# Antibody side chains at a strand-and-loop site on ThiS

The site examined here, on the clostridial thiamine biosynthesis protein ThiS, poses a mixed chemical problem. It presents aliphatic side chains that favor burial, charged groups that favor water, and backbone amides that need hydrogen-bond partners. All structures here are modeled, and every binding effect is a prediction, not a measurement.

Target sequence: MITVNGREIDYNTGMTVIDALKAAGESADAMTLVVVDGKLLPCGQPYMEPLADGARIKLLPIISGG

Starting antibody Fv: VH: EVQLVESGGGLVQPGGSLRLSCAASGFTLSDNLISWVRQAPGKGPEWVANIQESVGFIHYVDSVKGRFTISRDNAKNSLYLQMNSLRAEDTAVYYCARFDLMRQALDYWGQGTLVTVSS VL: DIQMTQSPSSLSASVGDRVTVTCRASEFINKNLNWYQQKPGKAPKVLIYAASTLQSGVPSRFSGSGSGTDFTLTISSLQPEDFATYYCQQSKTLRLTFGQGTKLEIK

Here is the predicted structure of the unmutated complex.
Amino acid sequence: MITVNGREIDYNTGMTVIDALKAAGESADAMTLVVVDGKLLPCGQPYMEPLADGARIKLLPIISGG
Amino acid sequence: EVQLVESGGGLVQPGGSLRLSCAASGFTLSDNLISWVRQAPGKGPEWVANIQESVGFIHYVDSVKGRFTISRDNAKNSLYLQMNSLRAEDTAVYYCARFDLMRQALDYWGQGTLVTVSS
Amino acid sequence: DIQMTQSPSSLSASVGDRVTVTCRASEFINKNLNWYQQKPGKAPKVLIYAASTLQSGVPSRFSGSGSGTDFTLTISSLQPEDFATYYCQQSKTLRLTFGQGTKLEIK
């Protein structure tokens, strides 16, 4: 089980951050930071490492969407 | 124990420059999201900038873009806020604070350093 | 930017009183709301994060509630050391914004 902003998503072996966001109906643009298990992901490059089961993903907008 | 210490404040004329320092102990500054927050006399706090250098994130409030820049000293676990083209409205106590990514709160603050911009 | 409006701007109360301070956000921020205490000459100190979660070491007489746009800080039995200014702050976005403050005076 993965969480994205608290929303539970089924874990699949090899699932990446991008896969988890898509399954949760979320996306991260250049104005959104991604935190995995309390660590901020590098900016400017896609994070391609597979997630561990139980990973907790948080999206932090830099600015308001509207 | 976690500590943040600001320094470098002082009196400067409008148009002048100052460099503030934020020194950390008890944690690695570059691996943490650090906020610069200022507080004008009698006013509430105002966010100025966020940085986590290890992941290449720096973001400034619009009113200081082009005038303030952040740099660091690799050897000293310190950040610097270079403030140029200072204006009277930049007068404030300047804090550096750690932003906890899981709690989404500023959990440790320095004691602040006063910047006064006056003729 | 998300504007944060606090009410009241100041209040006086006696030791032992129940005190309530409110905060309103200009847009929906879910539970991304923090409360800070600031004493004269000191930096702010976080009391409550995520609207209602008490920071470690903060006395249980402090509590927070609310979601969306309207939030409340409550002190259930006011103590002399609670004399301070209180600020709310949104963290829905990393362009952090604070309320203007509520000054609490203890008689």

Numbering is sequential along each chain. Binder residues are marked HC (heavy chain) or LC (light chain), and unmarked residues belong to the target. Each mutant is built from the running best and compared with it.

## HC S30E/E53G/Q104E and LC L94A

HC Ser30 and Glu53 have no steady contacts. HC Gln104 hydrogen-bonds to Lys58 and touches Leu60, while LC Leu94 lies against Leu33 and Leu60 and pairs its backbone with Pro61. Think of these edits as a predicted downgrade to binding. No reliable pose emerges, but alanine plausibly leaves the two target leucines uncovered.

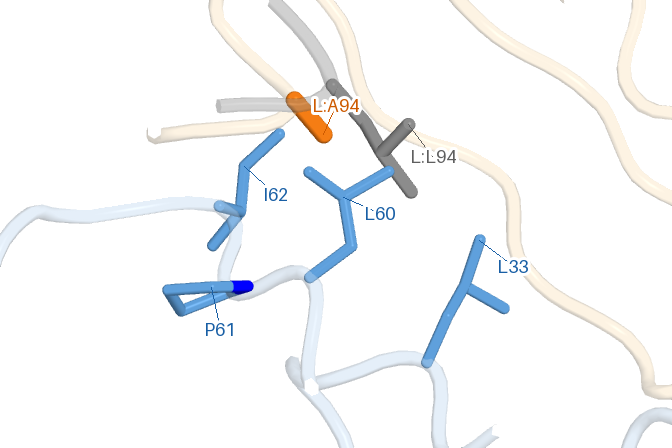
LC L94A is shown near Leu33 and Leu60, with the old side chain gray, the new one orange and target residues blue. In every panel, a dashed line is a polar contact in that particular model; some don't hold up in repeat predictions, and the text doesn't count them.

## HC Q52H and LC T93V

HC Gln52, in CDR-H2, rests on Leu40, and LC Thr93, in CDR-L3, meets Pro61, Ile63 and Ser64. Predicted binding rises, and this mutant becomes the running best.

Both replacements keep those partners. LC Leu94 gains a backbone hydrogen bond with Ile62, although HC Leu101 loses Leu40 and LC Arg95 stops packing against Ile62. Exchanging threonine's hydroxyl for a methyl may suit the nonpolar neighbors, but the histidine could equally contribute.

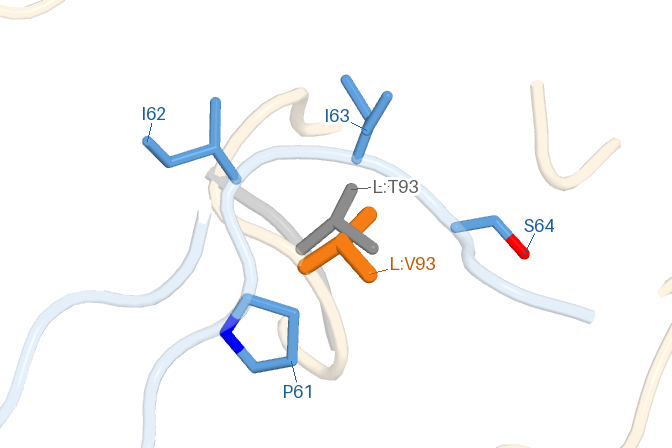
LC T93V is shown beside Pro61, Ile63 and Ser64.

## HC L101S and LC L94R

HC Leu101, in CDR-H3, grazes Val35, Leu40 and their neighbors, while LC Leu94 covers Leu33 and Leu60. With these edits, the modeled association seems to deteriorate sharply. The complex has no dependable arrangement, perhaps because a hydroxyl and a charge now face hydrocarbon.

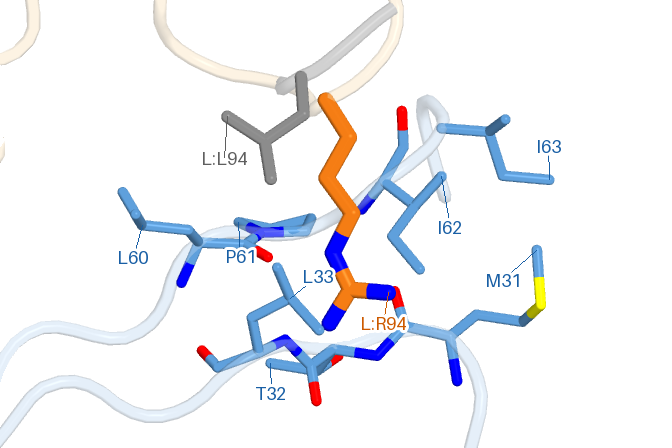
LC L94R, laid onto the earlier design's pose, is shown near Leu33 and Leu60.

## HC F57L and LC E27D/K92V

HC Phe57 spans Leu33 and Ile62, LC Glu27 hydrogen-bonds to Ser64, and LC Lys92 brushes Pro61. These edits probably impair binding severely in the prediction. The pose is uncertain, but leucine lacks the ring's broad face, and the shorter aspartate may not reach Ser64.

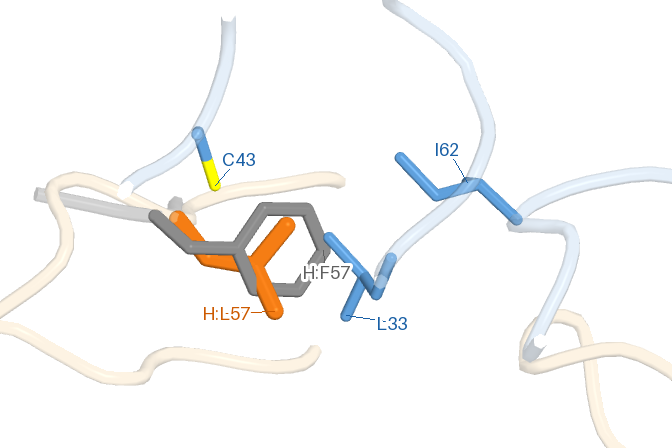
HC F57L is shown with Leu33, Cys43 and Ile62.

## LC K31D/K92D/R95K

LC Lys31 has no stable partner, and LC Lys92 only skims Pro61. LC Arg95 touches Ile63 and shares a backbone hydrogen bond with Ile62. Think of this set as a predicted upgrade, and all three edits are carried forward.

Contacts at the edited positions persist, while HC Met102 gains packing against Arg56 and Lys58. The two charge reversals may ease repulsion from those basic residues, though neither aspartate forms a salt bridge with the target.

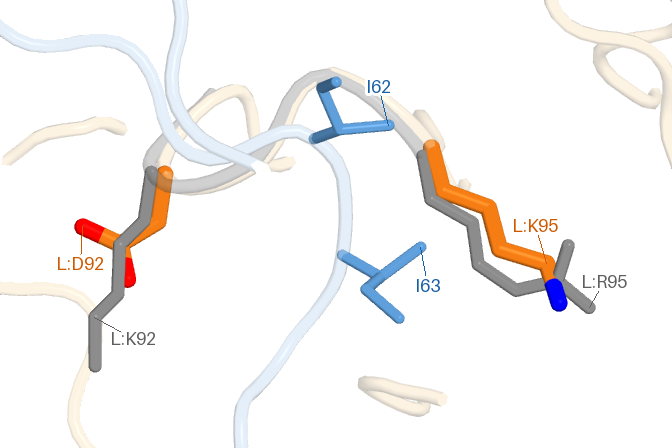
LC R95K/K92D is shown with Ile62 and Ile63.

## HC H52D/L101I and LC L94F

HC His52 contacts Leu40, HC Leu101 contacts Val35, and LC Leu94 sits against Leu33 and Leu60. Computed binding drops steeply. No trustworthy pose is available, but aspartate would put charge beside a leucine, and the other edits may fit poorly despite remaining hydrophobic.

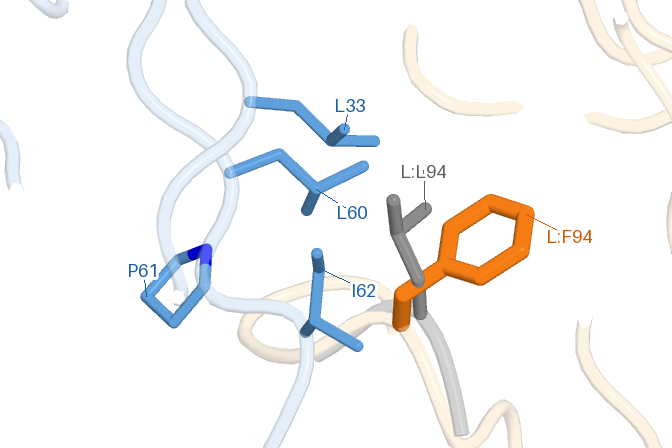
LC L94F is shown near Leu33, Leu60 and Pro61.

## HC F57N/L101P/M102P

HC Phe57 covers Leu33 and Ile62, and HC Leu101 touches Val35. HC Met102 lies along Gly38, Arg56 and Lys58, with a backbone hydrogen bond to Lys58. With this combination, the predicted association seems to weaken greatly, leaving the binder without a clear placement. Consecutive prolines could distort CDR-H3, while asparagine gives up the aromatic surface.

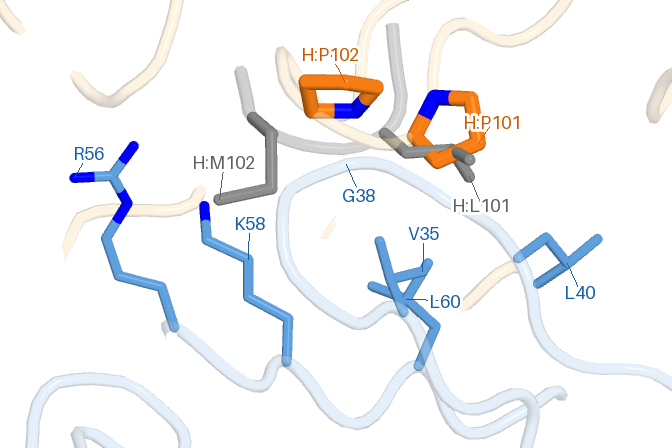
HC L101P/M102P is shown near Val35, Gly38, Arg56 and Lys58.

## HC H52L/V55Y/F57T

These CDR-H2 residues work side by side: HC His52 on Leu40, HC Val55 on Leu40 and Pro42, and HC Phe57 on Leu33 and Ile62. The edits probably impair binding heavily, according to the model.

HC Leu52 takes over Leu33 and Ile62, and HC Thr57 has no steady partner. HC Tyr55 reaches Leu33, Leu40 and Cys43 and hydrogen-bonds to the Val34 backbone. HC Phe99 gains Leu60, but HC Met102 loses Lys58 and HC Gln104 loses Leu60. The new contacts apparently fail to repay that disruption of CDR-H3.

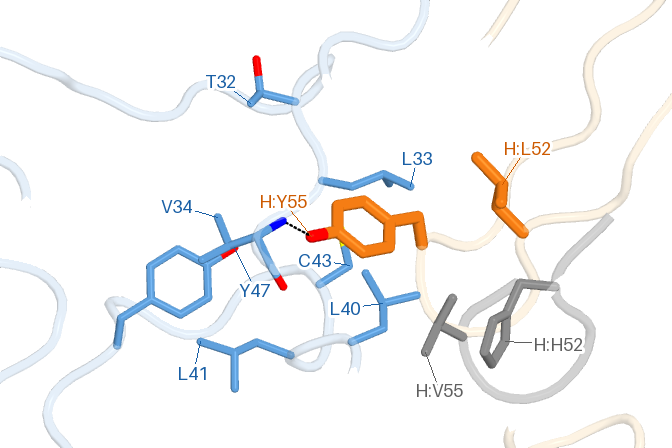
HC V55Y/H52L is shown near Leu33, Val34 and Leu40, with the old binder laid onto the new pose.

## HC F57Y/M102T and LC E27V/V93L

HC Phe57 contacts Leu33 and Ile62, and HC Met102 contacts Gly38, Arg56 and Lys58. LC Glu27 bonds to Ser64, while LC Val93 meets Pro61, Ile63 and Ser64. Think of these edits as a large predicted downgrade.

HC Tyr57 and LC Leu93 retain their partners, but HC Thr102 keeps only the backbone bond. Ser64 loses its hydrogen bond and its contact with framework LC Ile2. These losses offer the likeliest explanation.

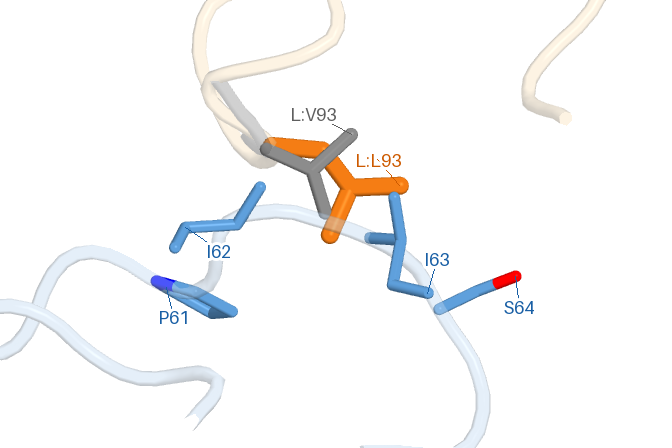
LC V93L is shown beside Pro61, Ile63 and Ser64.

## HC V55Y/F57V and LC V93E/K95N

HC Val55 touches Leu40 and Pro42, and HC Phe57 touches Leu33 and Ile62. LC Val93 and Lys95 both lie against Ile63. Modeled binding falls substantially, and no convincing pose results. Removing the phenyl ring and placing a carboxylate near Ile63 are both plausible costs.

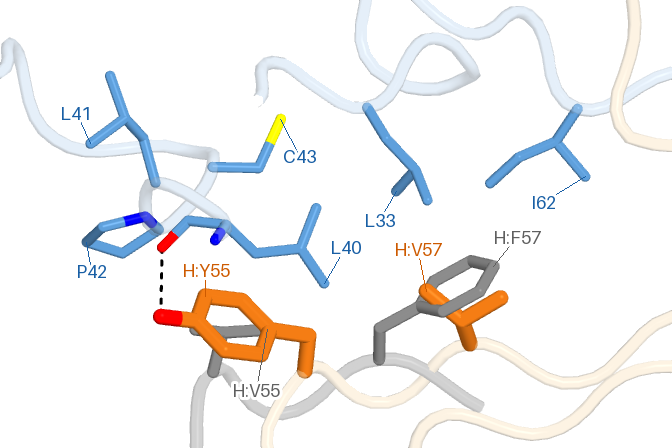
HC V55Y/F57V is shown near Leu33, Leu40, Pro42 and Ile62.

## HC L101K and LC L94I

HC Leu101 rests on Val35, and LC Leu94 on Leu33 and Leu60. With this pair, the computed association seems to deteriorate markedly. The geometry is unresolved, though lysine's charge would be costly to bury against Val35.

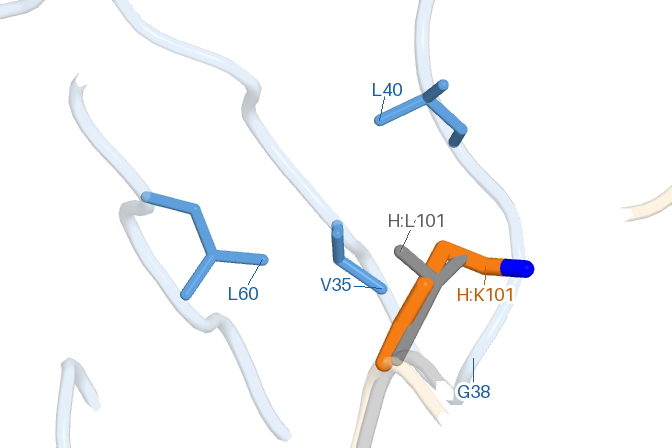
HC L101K is shown near Val35, Leu40 and Leu60.

## HC L101F/M102L and LC D92S/V93A

HC Leu101 contacts Val35, and HC Met102 engages Gly38, Arg56 and Lys58. LC Asp92 brushes Pro61, while LC Val93 covers Pro61, Ile63 and Ser64. These edits probably reduce predicted binding by a wide margin.

HC Phe101 adds Gly38, Leu40 and Leu60, but HC Leu102 touches only Asp37 and Gly38, without the Lys58 bond. LC Ala93 loses Pro61, and LC Ser92 remains marginal. Extra aromatic packing does not appear to offset these losses.

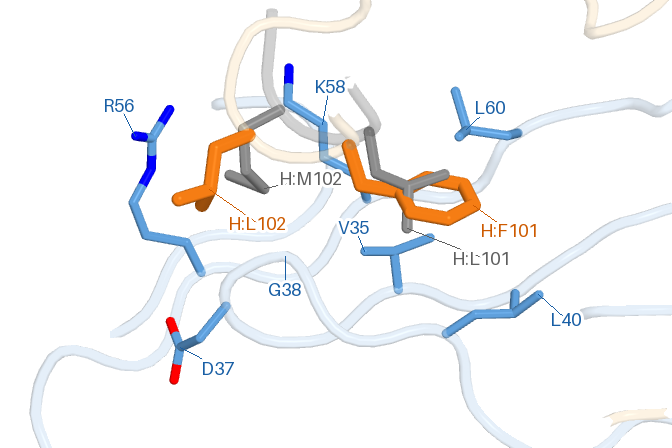
HC L101F/M102L is shown near Val35, Asp37, Gly38 and Lys58.

## HC F57E and LC L94I

HC Phe57 bridges Leu33 and Ile62, while LC Leu94 covers Leu33 and Leu60. Think of this pair as a downgrade to expected binding.

HC Glu57 keeps only Leu33, and HC Met102 stops packing against Lys58. LC Ile94 preserves its contacts and backbone bonds and adds Ile62, making glutamate the likelier liability. Because isoleucine can fit here, the steeper decline of the earlier HC L101K and LC L94I mutant may owe more to lysine.

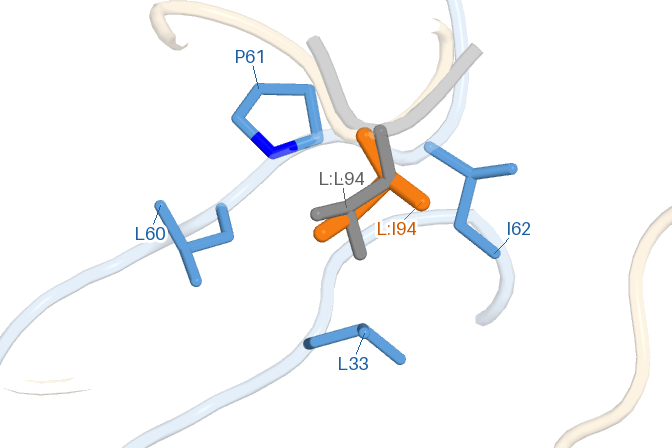
LC L94I is shown with Leu33, Leu60 and Ile62.

## HC H52P/L101Y and LC V93H/L94Y

HC His52 and Leu101 touch Leu40 and Val35, respectively. LC Val93 and Leu94 follow the target from Leu60 to Ser64. Predicted binding drops sharply, with no well-defined complex. Three larger rings may crowd the interface, and proline may bend CDR-H2.

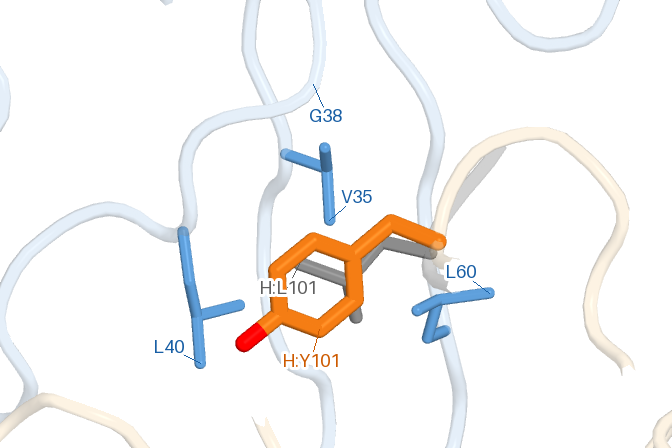
HC L101Y, laid onto the earlier design's pose, is shown near Val35, Leu40 and Leu60.

## HC R103K/A105S and LC N30D/K95S

HC Arg103, HC Ala105 and LC Asn30 lack steady contacts. LC Lys95 touches Ile63 and pairs its backbone with Ile62. With these edits, the modeled association seems to improve, and the mutant becomes the running best.

LC Ser95 gives up Ile63 but keeps the backbone pairing and adds a side-chain hydrogen bond to the Ile62 backbone. That bond may help, although the three noncontacting edits and the reduced positive charge could also matter.

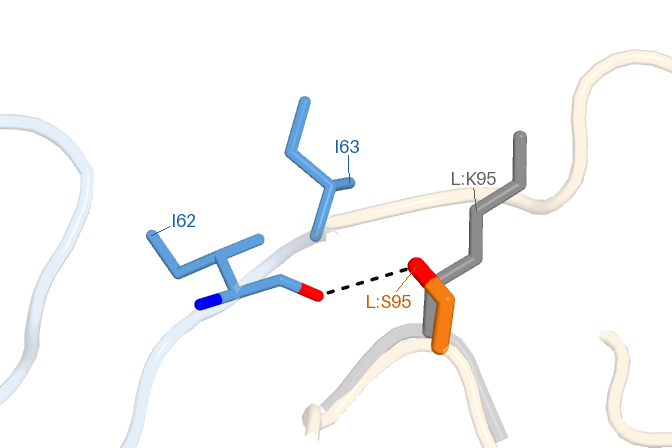
LC K95S is shown with Ile62 and Ile63.

## What the target wants from a binder

The overall best carries HC Q52H/R103K/A105S and LC N30D/K31D/K92D/T93V/R95S. It is predicted to bind far better than the starting design, with moderate confidence in its interface.

Final sequence: VH: EVQLVESGGGLVQPGGSLRLSCAASGFTLSDNLISWVRQAPGKGPEWVANIHESVGFIHYVDSVKGRFTISRDNAKNSLYLQMNSLRAEDTAVYYCARFDLMKQSLDYWGQGTLVTVSS VL: DIQMTQSPSSLSASVGDRVTVTCRASEFIDDNLNWYQQKPGKAPKVLIYAASTLQSGVPSRFSGSGSGTDFTLTISSLQPEDFATYYCQQSDVLSLTFGQGTKLEIK

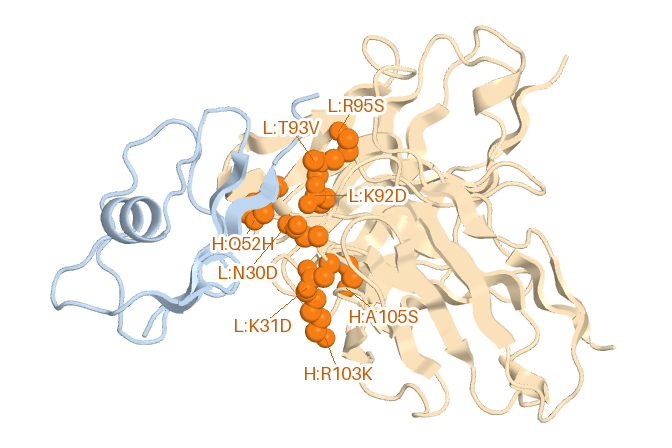
The final complex shows the target in pale blue and the binder in pale orange, with side chains changed from the start as orange spheres.

Because every mutant combines edits, individual preferences remain inferences. The predictions favor nonpolar cover for the target's aliphatic surface: HC Phe57 over Leu33 and Ile62, LC Leu94 over Leu33 and Leu60, HC Leu101 on Val35, and compact LC Val93 beside Pro61 and Ile63. HC His52 and Val55 cover Leu40, and HC His59 adds contact with Ile62.

They also favor backbone pairing of LC Leu94 and Ser95 with Pro61 and Ile62, reinforced by the serine hydroxyl. Lys58 is best served by flexible HC Met102 and hydrogen-bonding HC Gln104, and the light-chain periphery appears to suit less positive charge.

The predictions argue against charge on the hydrophobic patch, prolines in the contacting loops, loss of the HC Phe57 ring, and added bulk that comes at the expense of the Lys58 contacts.